# Stepwise Optimisation of an Antibody Fv against a Biotin/Lipoyl-Binding Carrier Protein

The target was a biotin/lipoyl-binding carrier protein from Chloroflexota. All structures and all binding outcomes described here were computed; none was measured. The binder was an antibody Fv, with its heavy chain marked H: and its light chain L:, each numbered sequentially from its first residue.

Target sequence: MTEVLSPITGSVWKIMATPGAQINEGDTIVILESMKMEIRVKSPHNGKIIEIRVKEGDSILEGDVIAIVEH

Starting design: VH: EVQLVESGGGLIQPGGSLRLSCVVSGFSLSKYEMSWIRQAPGKGLEWVSVISRRGGTNYADSVKGRFTISRDSSQNTLYLQMNSLRAEDTAVYYCAREGSDKDAWGQGTLVTVSS VL: DIQMTQSPSPLSASVGDRVTITCQASQDILNYLNWYQQKPGKAPKLLIHDASSLQAGVPSRFSGSGSGTDFTFTISSLQPEDIATYYCQQEFTVNVTFGGGTKVEIK

This is the structural model for those sequences.
């Protein structure tokens, strides 16, 4: 199980992945917004999304767990 | 076998419009993030636009408001509608399937914008 | 947008040489950096993703390293078929940007 962490402090703009679905390495899980930039959070490996711990509009901090992916 | 085939390029005058098509086979278009990337003759690569698996779109600043990416999943075809074309839009346009282990590109189609 | 500065360009080397290309991002992009090879008249081909991960079927003489802002692409022993232009590409932001490219030639 891999925890996918936020690389920045900001807000969750769009959730691109679905809990329980298969995901490819490099696929975008969410898009964050910080300082007028839209930032990708990519899956680190092929696998299954077990959980997405954020919702669109949430404030987040760098290092917060965004999702859990099973390899 | 994965294939991406672009078409619709050609010679057009400034201010004109073209629609590029990218017909894909060997995979379902809606299951991947898809992009258009262009390359001016003798120059480097420039990202143009992306459409996400869920249909969200984004554009390079140089084309925003003039170009529209779209897709028709029933025909496995990605589109780029290009309006208000300028000389600096002259390039080979590639469609590409995104994904670190699933990367695939078409052969490109040439768009020439010249008076 | 994130600026990607690539060097050297161009580069001439002999068969068997170690070739090193660098790419510098204008801000921290984690390891969200890819390397592409483009041969004349062909579409680009992804060689390395996430800074250091080789694509399947890519020869082991190709490697990548780095994180943050400074990245390196290496060909350990240059082969004649490696004549190409190499591009780095960040995908940390949705608005993707490429480096200017490094044309590698055999002298």
């Amino acid at each position: 199980m891999t925890e996918v962490l936020s690389p920045i402090t900001g807000s969750v703009w769009k959730i691109m992945a679905t809990p329980g679905a298969q995901i490819n390495e490099g696929d975008t899980i969410v898009i964050l917004e910080s300082m007028k930039m839209e930032i990708r959070v990519k899956s680190p490996h092929n696998g299954k999304i077990i959980e997405i711990r954020v919702k669109e509009g949430d404030s987040i901090l760098e290092g917060d767990v965004i999702a859990i992916v099973e390899h | 076998e994965v294939q991406l085939v672009e078409s619709g390029g050609g010679l057009i005058q400034p201010g004109g419009s073209l629609r590029l098509s990218c017909v894909v086979s060997g995979f379902s278009l809606s299951k991947y993030e898809m992009s258009w990337i262009r390359q001016a003759p003798g120059k480097g690569l420039e990202w143009v636009s992306v459409i996400s698996r869920r249909g969200g779109t984004n554009y390079a600043d140089s084309v925003k408001g003039r170009f529209t990416i779209s897709r028709d999943s029933s025909q496995n075809t990605l589109y780029l509608q290009m309006n208000s074309l300028r000389a600096e839009d002259t390039a080979v346009y590639y469609c590409a399937r995104e994904g670190s282990d699933k990367d695939a590109w078409g052969q490109g189609t040439l768009v020439t914008v010249s008076s | 947008d994130i600026q990607m500065t690539q060097s050297p360009s161009p580069l001439s080397a002999s068969v068997g040489d170690r070739v090193t290309i660098t790419c510098q991002a204008s801000q921290d992009i984690l390891n969200y950096l890819n390397w592409y090879q483009q041969k004349p008249g062909k579409a680009p081909k992804l060689l390395i993703h996430d800074a250091s991960s080789l694509q399947a079927g890519v020869p082991s003489r190709f490697s990548g390293s780095g994180s943050g802002t400074d990245f390196t692409f290496t060909i350990s022993s240059l082969q004649p078929e490696d004549i190409a232009t190499y591009y780095c590409q960040q995908e940390f932001t949705v608005n993707v940007t490429f480096g200017g490219g490094t044309k590698v030639e055999i002298k």

## 1. Step 1: L:E91D

The mutation L:E91D, in CDR-L3, improved the modelled interface, and Asp91 was carried forward. L:Glu91 had formed a salt bridge with the target's Lys42, packed against the same lysine, and made a backbone hydrogen bond to the target's Arg40. L:Asp91 kept the salt bridge and the backbone bond but lost the packing. The shorter acid presumably met the basic pair with less strain, though the contacts themselves do not show this.

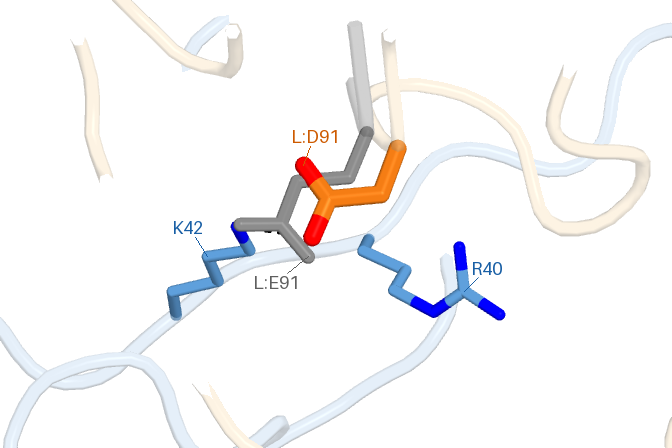
Close-up of L:E91D with the target's Arg40 and Lys42; the old side chain is gray, the new one orange and the target's residues blue. Here and below, any dashes link polar atoms that lie close in one sampled model; a bond that most other predictions lack is treated as absent in the text.

## 2. Step 2: H:D101E

H:D101E, in CDR-H3, left the predicted ranking essentially unchanged, so H:Asp101 was retained. The aspartate had only grazed the target's Asn24 and Asn46. The longer glutamate kept the negative charge but came close to the target's Glu25, a like charge. Any cost of that proximity was probably small, since the original residue had contributed little contact either.

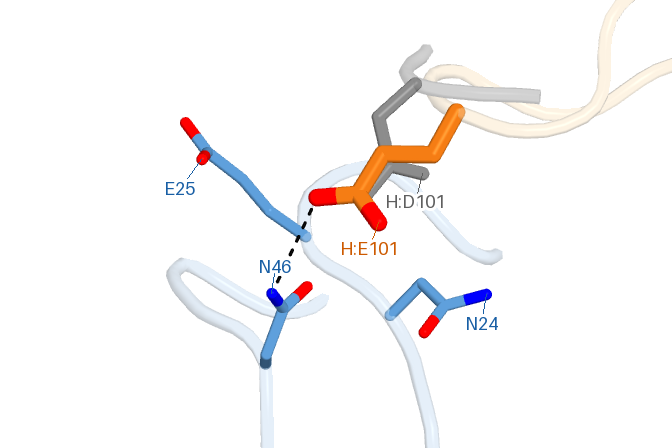
Close-up of H:D101E with the target's Asn24, Glu25 and Asn46.

## 3. Step 3: H:E33I

Replacing the acid at position 33 of CDR-H1 with isoleucine, H:E33I, underperformed the running best in silico and was dropped. H:Glu33 had formed a salt bridge with the target's Arg40. H:Ile33 packed on the target's Met16 instead, while nearby H:Glu98 took up a salt bridge with Arg40. Hydrophobic contact with Met16 is reasonable chemistry, but it apparently did not repay the loss of a negative charge facing a basic residue.

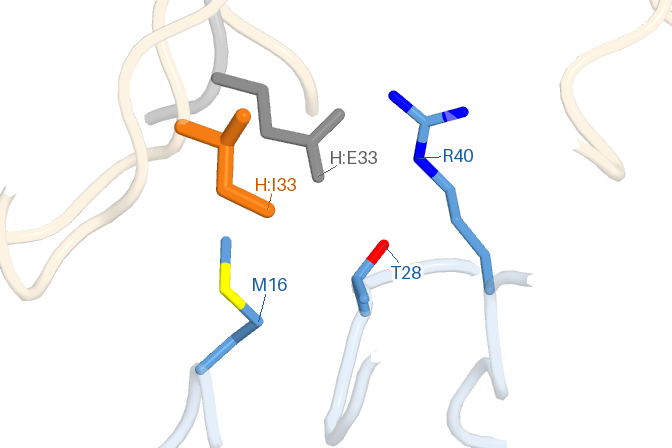
Close-up of H:E33I with the target's Met16, Thr28 and Arg40.

## 4. Step 4: L:V94R

With L:V94R, in CDR-L3, the design ranked lower, and L:Val94 stayed. Valine had packed on the target's Ile31, Glu38 and Arg40, with backbone hydrogen bonds to the last two. Arginine preserved those backbone bonds but no longer packed on Arg40, as might be expected of two positive charges. Elsewhere, the H:Asn58 bond to Glu38, the L:Tyr32 bond to the backbone of Lys42 and the L:His49 packing on Glu25 disappeared. New heavy-chain contacts with Gln22, Ile23 and Asn24 did not compensate.

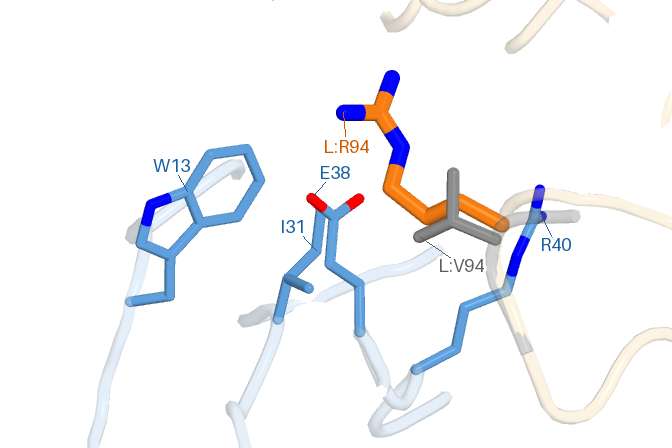
Close-up of L:V94R with the target's Trp13, Ile31, Glu38 and Arg40.

## 5. Step 5: L:Y32N

The modelled interface deteriorated under L:Y32N, a mutation in CDR-L1, and the tyrosine was kept. L:Tyr32 had packed on the target's Arg40 and Lys42, and its side chain had bonded to the backbone of both. L:Asn32 made only marginal contact with Lys42. The model also lost the H:Glu33 salt bridge and the L:Asp91 backbone bond, both to Arg40, despite new heavy-chain contacts with Gln22, Asn24 and Asp27. Asparagine is polar but small and not aromatic, so it probably could not cover the two long basic side chains.

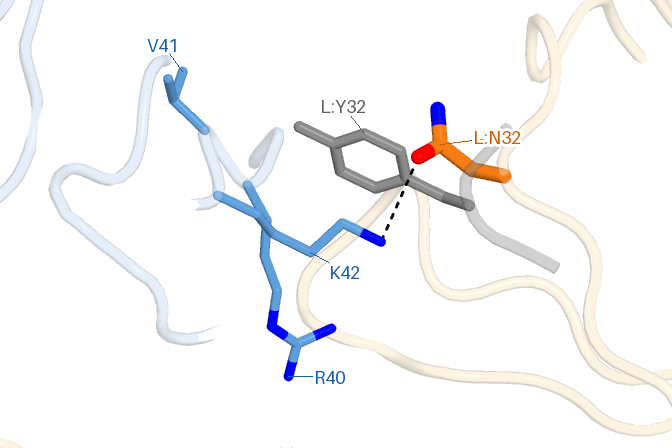
Close-up of L:Y32N with the target's Arg40, Val41 and Lys42.

## 6. Step 6: H:R54K

H:R54K, in CDR-H2, outperformed the running best in silico, and H:Lys54 was carried forward beside L:Asp91. The arginine side chain had bonded to the backbone of the target's Ile15. Lysine made the same bond and also packed on Met16. Positive charge was conserved, so the gain may reflect the slimmer side chain settling more easily against the methionine.

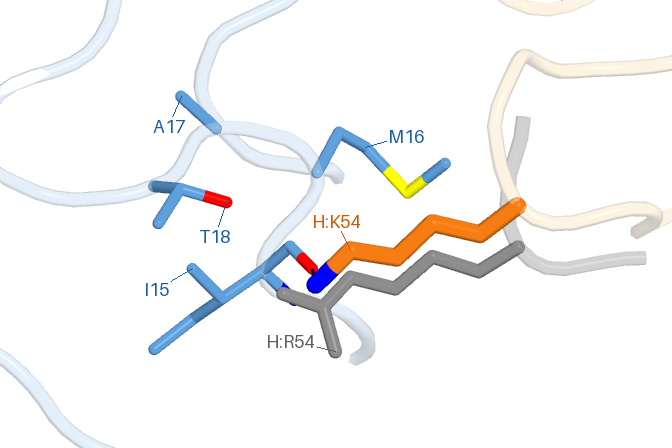
Close-up of H:R54K with the target's Ile15, Met16, Ala17 and Thr18.

## 7. Step 7: H:G99Q

The CDR-H3 mutation H:G99Q ranked lower than the running best, and the glycine remained. H:Gly99 had lain at the edge of contact with the target's Glu25 and Asp27; H:Gln99 still grazed Asp27 but gained nothing firm. Two side-chain bonds to the target's backbone vanished elsewhere: H:Arg53 to Thr28 and L:Tyr32 to Lys42. The added bulk may have disturbed the loop's fit.

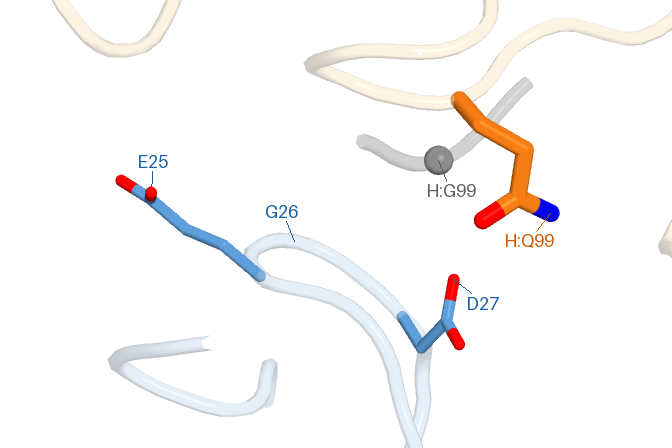
Close-up of H:G99Q with the target's Glu25, Gly26 and Asp27.

## 8. Step 8: L:S53G

L:S53G, in CDR-L2, was predicted to be neutral, and L:Ser53 was retained. The serine had made only slight contact with the target's Glu25, and glycine made no steady contact at all. H:Ser52 newly packed on Met16, without a visible effect on the ranking. Removing a small side chain that did little would be expected to change little.

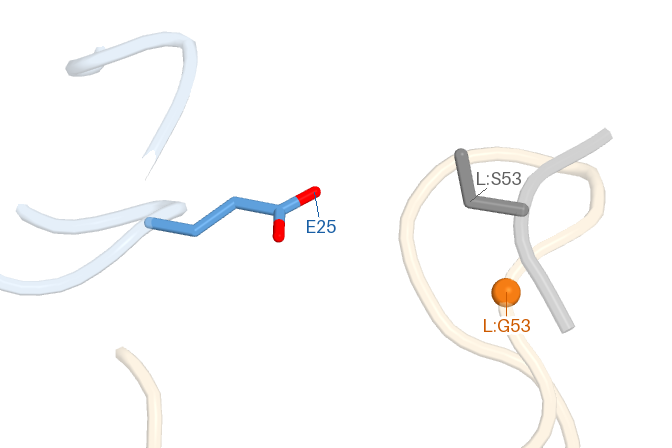
Close-up of L:S53G with the target's Glu25.

## 9. Step 9: H:E33L

H:E33L returned to the CDR-H1 position examined in step 3, and the modelled interface deteriorated sharply; H:Glu33 was kept. Its salt bridge with the target's Arg40 gave way to leucine packing on Met16. H:Glu98 again formed a salt bridge with Arg40 and also bonded to Thr28, while L:Ser53 bonded to Glu25. Against this, H:Lys54 lost its contacts with Ile15 and Met16, and H:Arg53 its bond to the backbone of Thr28. As with isoleucine, a neutral, greasy side chain seems a poor substitute for the acid.

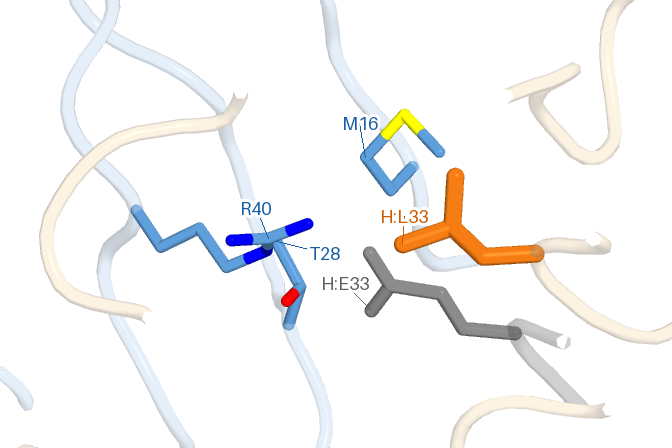
Close-up of H:E33L with the target's Met16, Thr28 and Arg40.

## 10. Step 10: L:V96Y

L:V96Y, in CDR-L3, was outranked by the running best, so L:Val96 stayed. Both valine and tyrosine only skimmed the target's Arg40, and the larger aromatic ring therefore brought no real contact of its own. Around it, L:Leu30 stopped packing on Pro7, and the bonds from H:Arg53 to the backbone of Thr28 and from L:Tyr32 to that of Lys42 were lost. H:Ser52 packed on Met16, and H:Arg53 bonded to the backbone of Gln22 instead. The extra size may have shifted neighbouring residues.

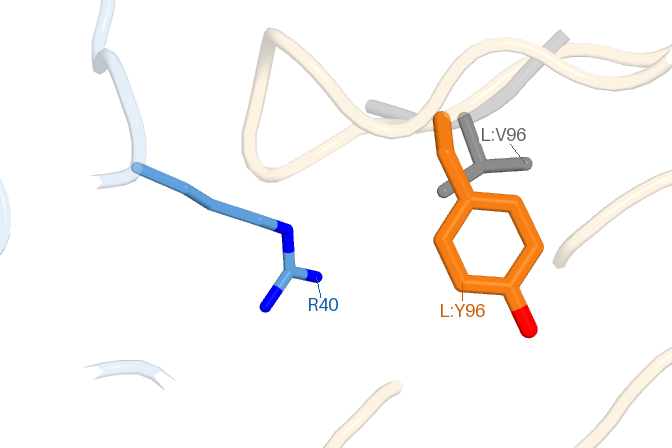
Close-up of L:V96Y with the target's Arg40.

## 11. Step 11: L:T93R

The CDR-L3 mutation L:T93R made the design rank lower, and L:Thr93 was kept. The backbone bond to the target's Arg40 survived, and the arginine side chain packed on Met37. However, L:Gln27 lost its own packing on Met37, so one contact largely replaced another; L:Ser53 also gained a bond to Glu25. An added positive charge near the basic Arg40 is a plausible, unproven reason for the decline.

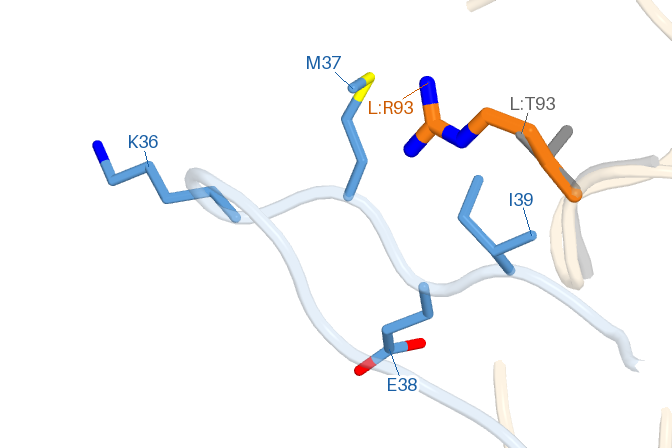
Close-up of L:T93R with the target's Lys36, Met37, Glu38 and Ile39.

## 12. Step 12: H:G99V

H:G99V, at the CDR-H3 position of step 7, also underperformed in silico, leaving H:Gly99 in place. Unlike glutamine, valine gained a contact, packing on the target's Asn24. The same two bonds were nevertheless lost, from H:Arg53 to the backbone of Thr28 and from L:Tyr32 to that of Lys42. Since a polar and a greasy side chain both fared worse, size at this position is the likelier problem.

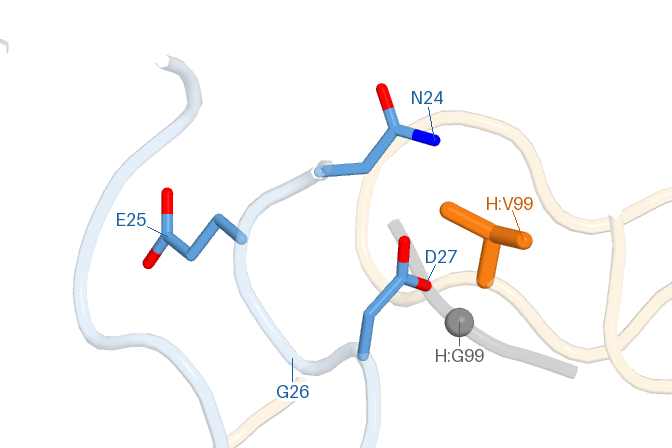
Close-up of H:G99V with the target's Asn24, Glu25, Gly26 and Asp27.

## 13. Step 13: H:S52F

H:S52F, in CDR-H2, improved the modelled interface and became part of the running best. H:Ser52 had merely brushed the target's Met16, whereas H:Phe52 packed on both Met16 and Ile31. This came despite the loss of three bonds to the target's backbone: H:Arg53 to Thr28, H:Lys54 to Ile15 and L:Tyr32 to Lys42. The large aromatic side chain probably gained more by covering hydrophobic surface than those bonds had supplied. Their loss is thus not a reliable sign of decline by itself.

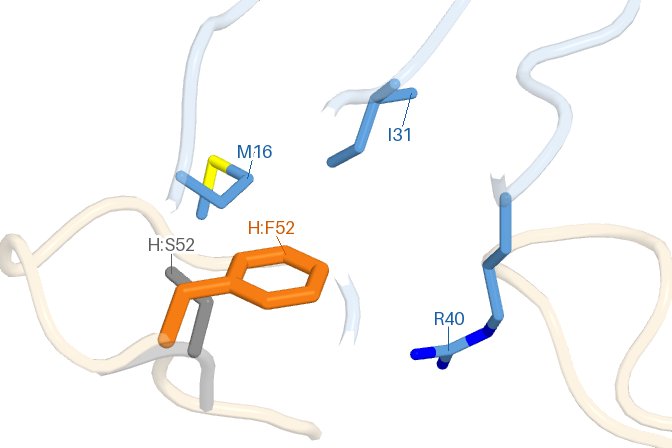
Close-up of H:S52F with the target's Met16, Ile31 and Arg40.

## 14. Step 14: L:D91G

Removing the side chain at the CDR-L3 position of step 1, L:D91G caused a large predicted decline, and L:Asp91 was retained. The aspartate's salt bridge with the target's Lys42 and backbone bond to Arg40 were replaced by a single backbone bond from glycine to Lys42. L:Tyr32 also lost its contacts with Arg40, and L:Asp50 its salt bridge with Lys42. Without the acid, the basic pair was probably left poorly neutralised.

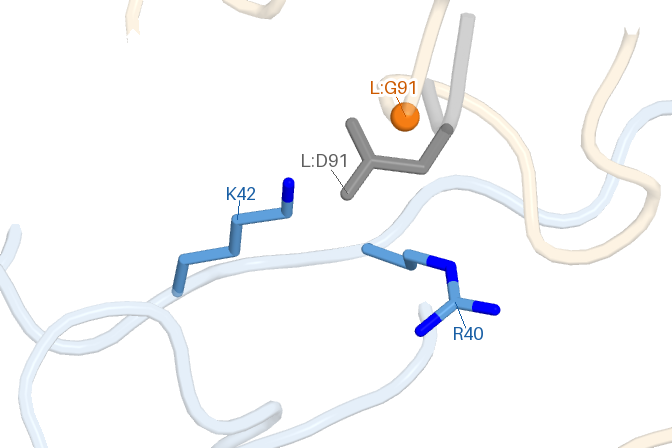
Close-up of L:D91G with the target's Arg40 and Lys42.

## 15. Step 15: H:G56L

H:G56L, in CDR-H2, ranked higher than the running best and was carried forward. H:Gly56 had made no steady contact with the target. H:Leu56 packed on Met16 and on Lys14, and L:His49 gained a hydrogen bond to Glu25. The simplest inference is that leucine added hydrophobic contact where glycine had offered none.

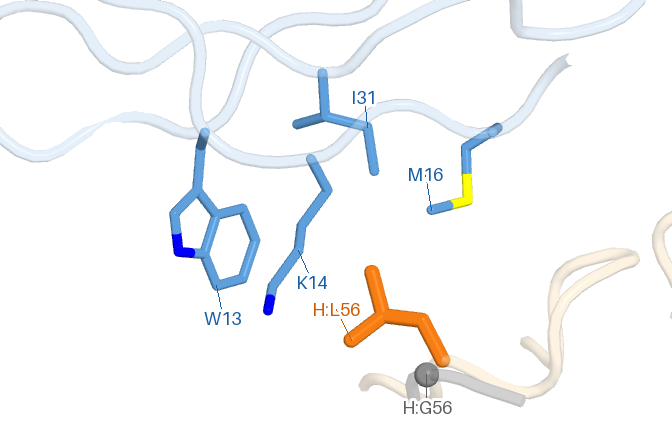
Close-up of H:G56L with the target's Trp13, Lys14, Met16 and Ile31.

## The best design

The design from step 15 was the overall best, combining L:E91D, H:R54K, H:S52F and H:G56L. It was predicted to rank far above the starting design, with a confidently modelled interface.

Best design: VH: EVQLVESGGGLIQPGGSLRLSCVVSGFSLSKYEMSWIRQAPGKGLEWVSVIFRKGLTNYADSVKGRFTISRDSSQNTLYLQMNSLRAEDTAVYYCAREGSDKDAWGQGTLVTVSS VL: DIQMTQSPSPLSASVGDRVTITCQASQDILNYLNWYQQKPGKAPKLLIHDASSLQAGVPSRFSGSGSGTDFTFTISSLQPEDIATYYCQQDFTVNVTFGGGTKVEIK

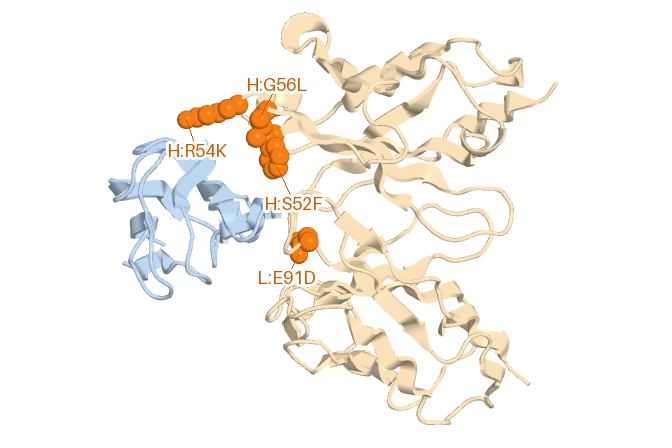
The whole final complex, with the target pale blue, the binder pale orange and the side chains that differ from the start shown as orange spheres.

## What this target wants from a binder

The predictions favored two complementary surfaces. Around the target's basic Arg40 and Lys42, they favored acids: glutamate at H:33, where isoleucine and leucine both did worse, and aspartate at L:91, which outranked glutamate and, by a wide margin, glycine. Tyrosine at L:32 covered the same pair better than asparagine did.

Around Met16, they favored hydrophobic contact from CDR-H2, with phenylalanine at H:52 also reaching Ile31 and leucine at H:56 also reaching Lys14. Lysine was preferred to arginine at H:54. Greasy contact with Met16 did not help when it cost the acid at H:33.

Elsewhere, restraint was favored. H:99 was best left as glycine, L:94 and L:96 as valine, and L:93 as threonine; in particular, arginine was disfavored at L:93 and L:94. H:101 and L:53 tolerated the single changes tried. Each mutation was tested alone against the running best of its moment, so its effect in another background remains uncertain, as does real binding.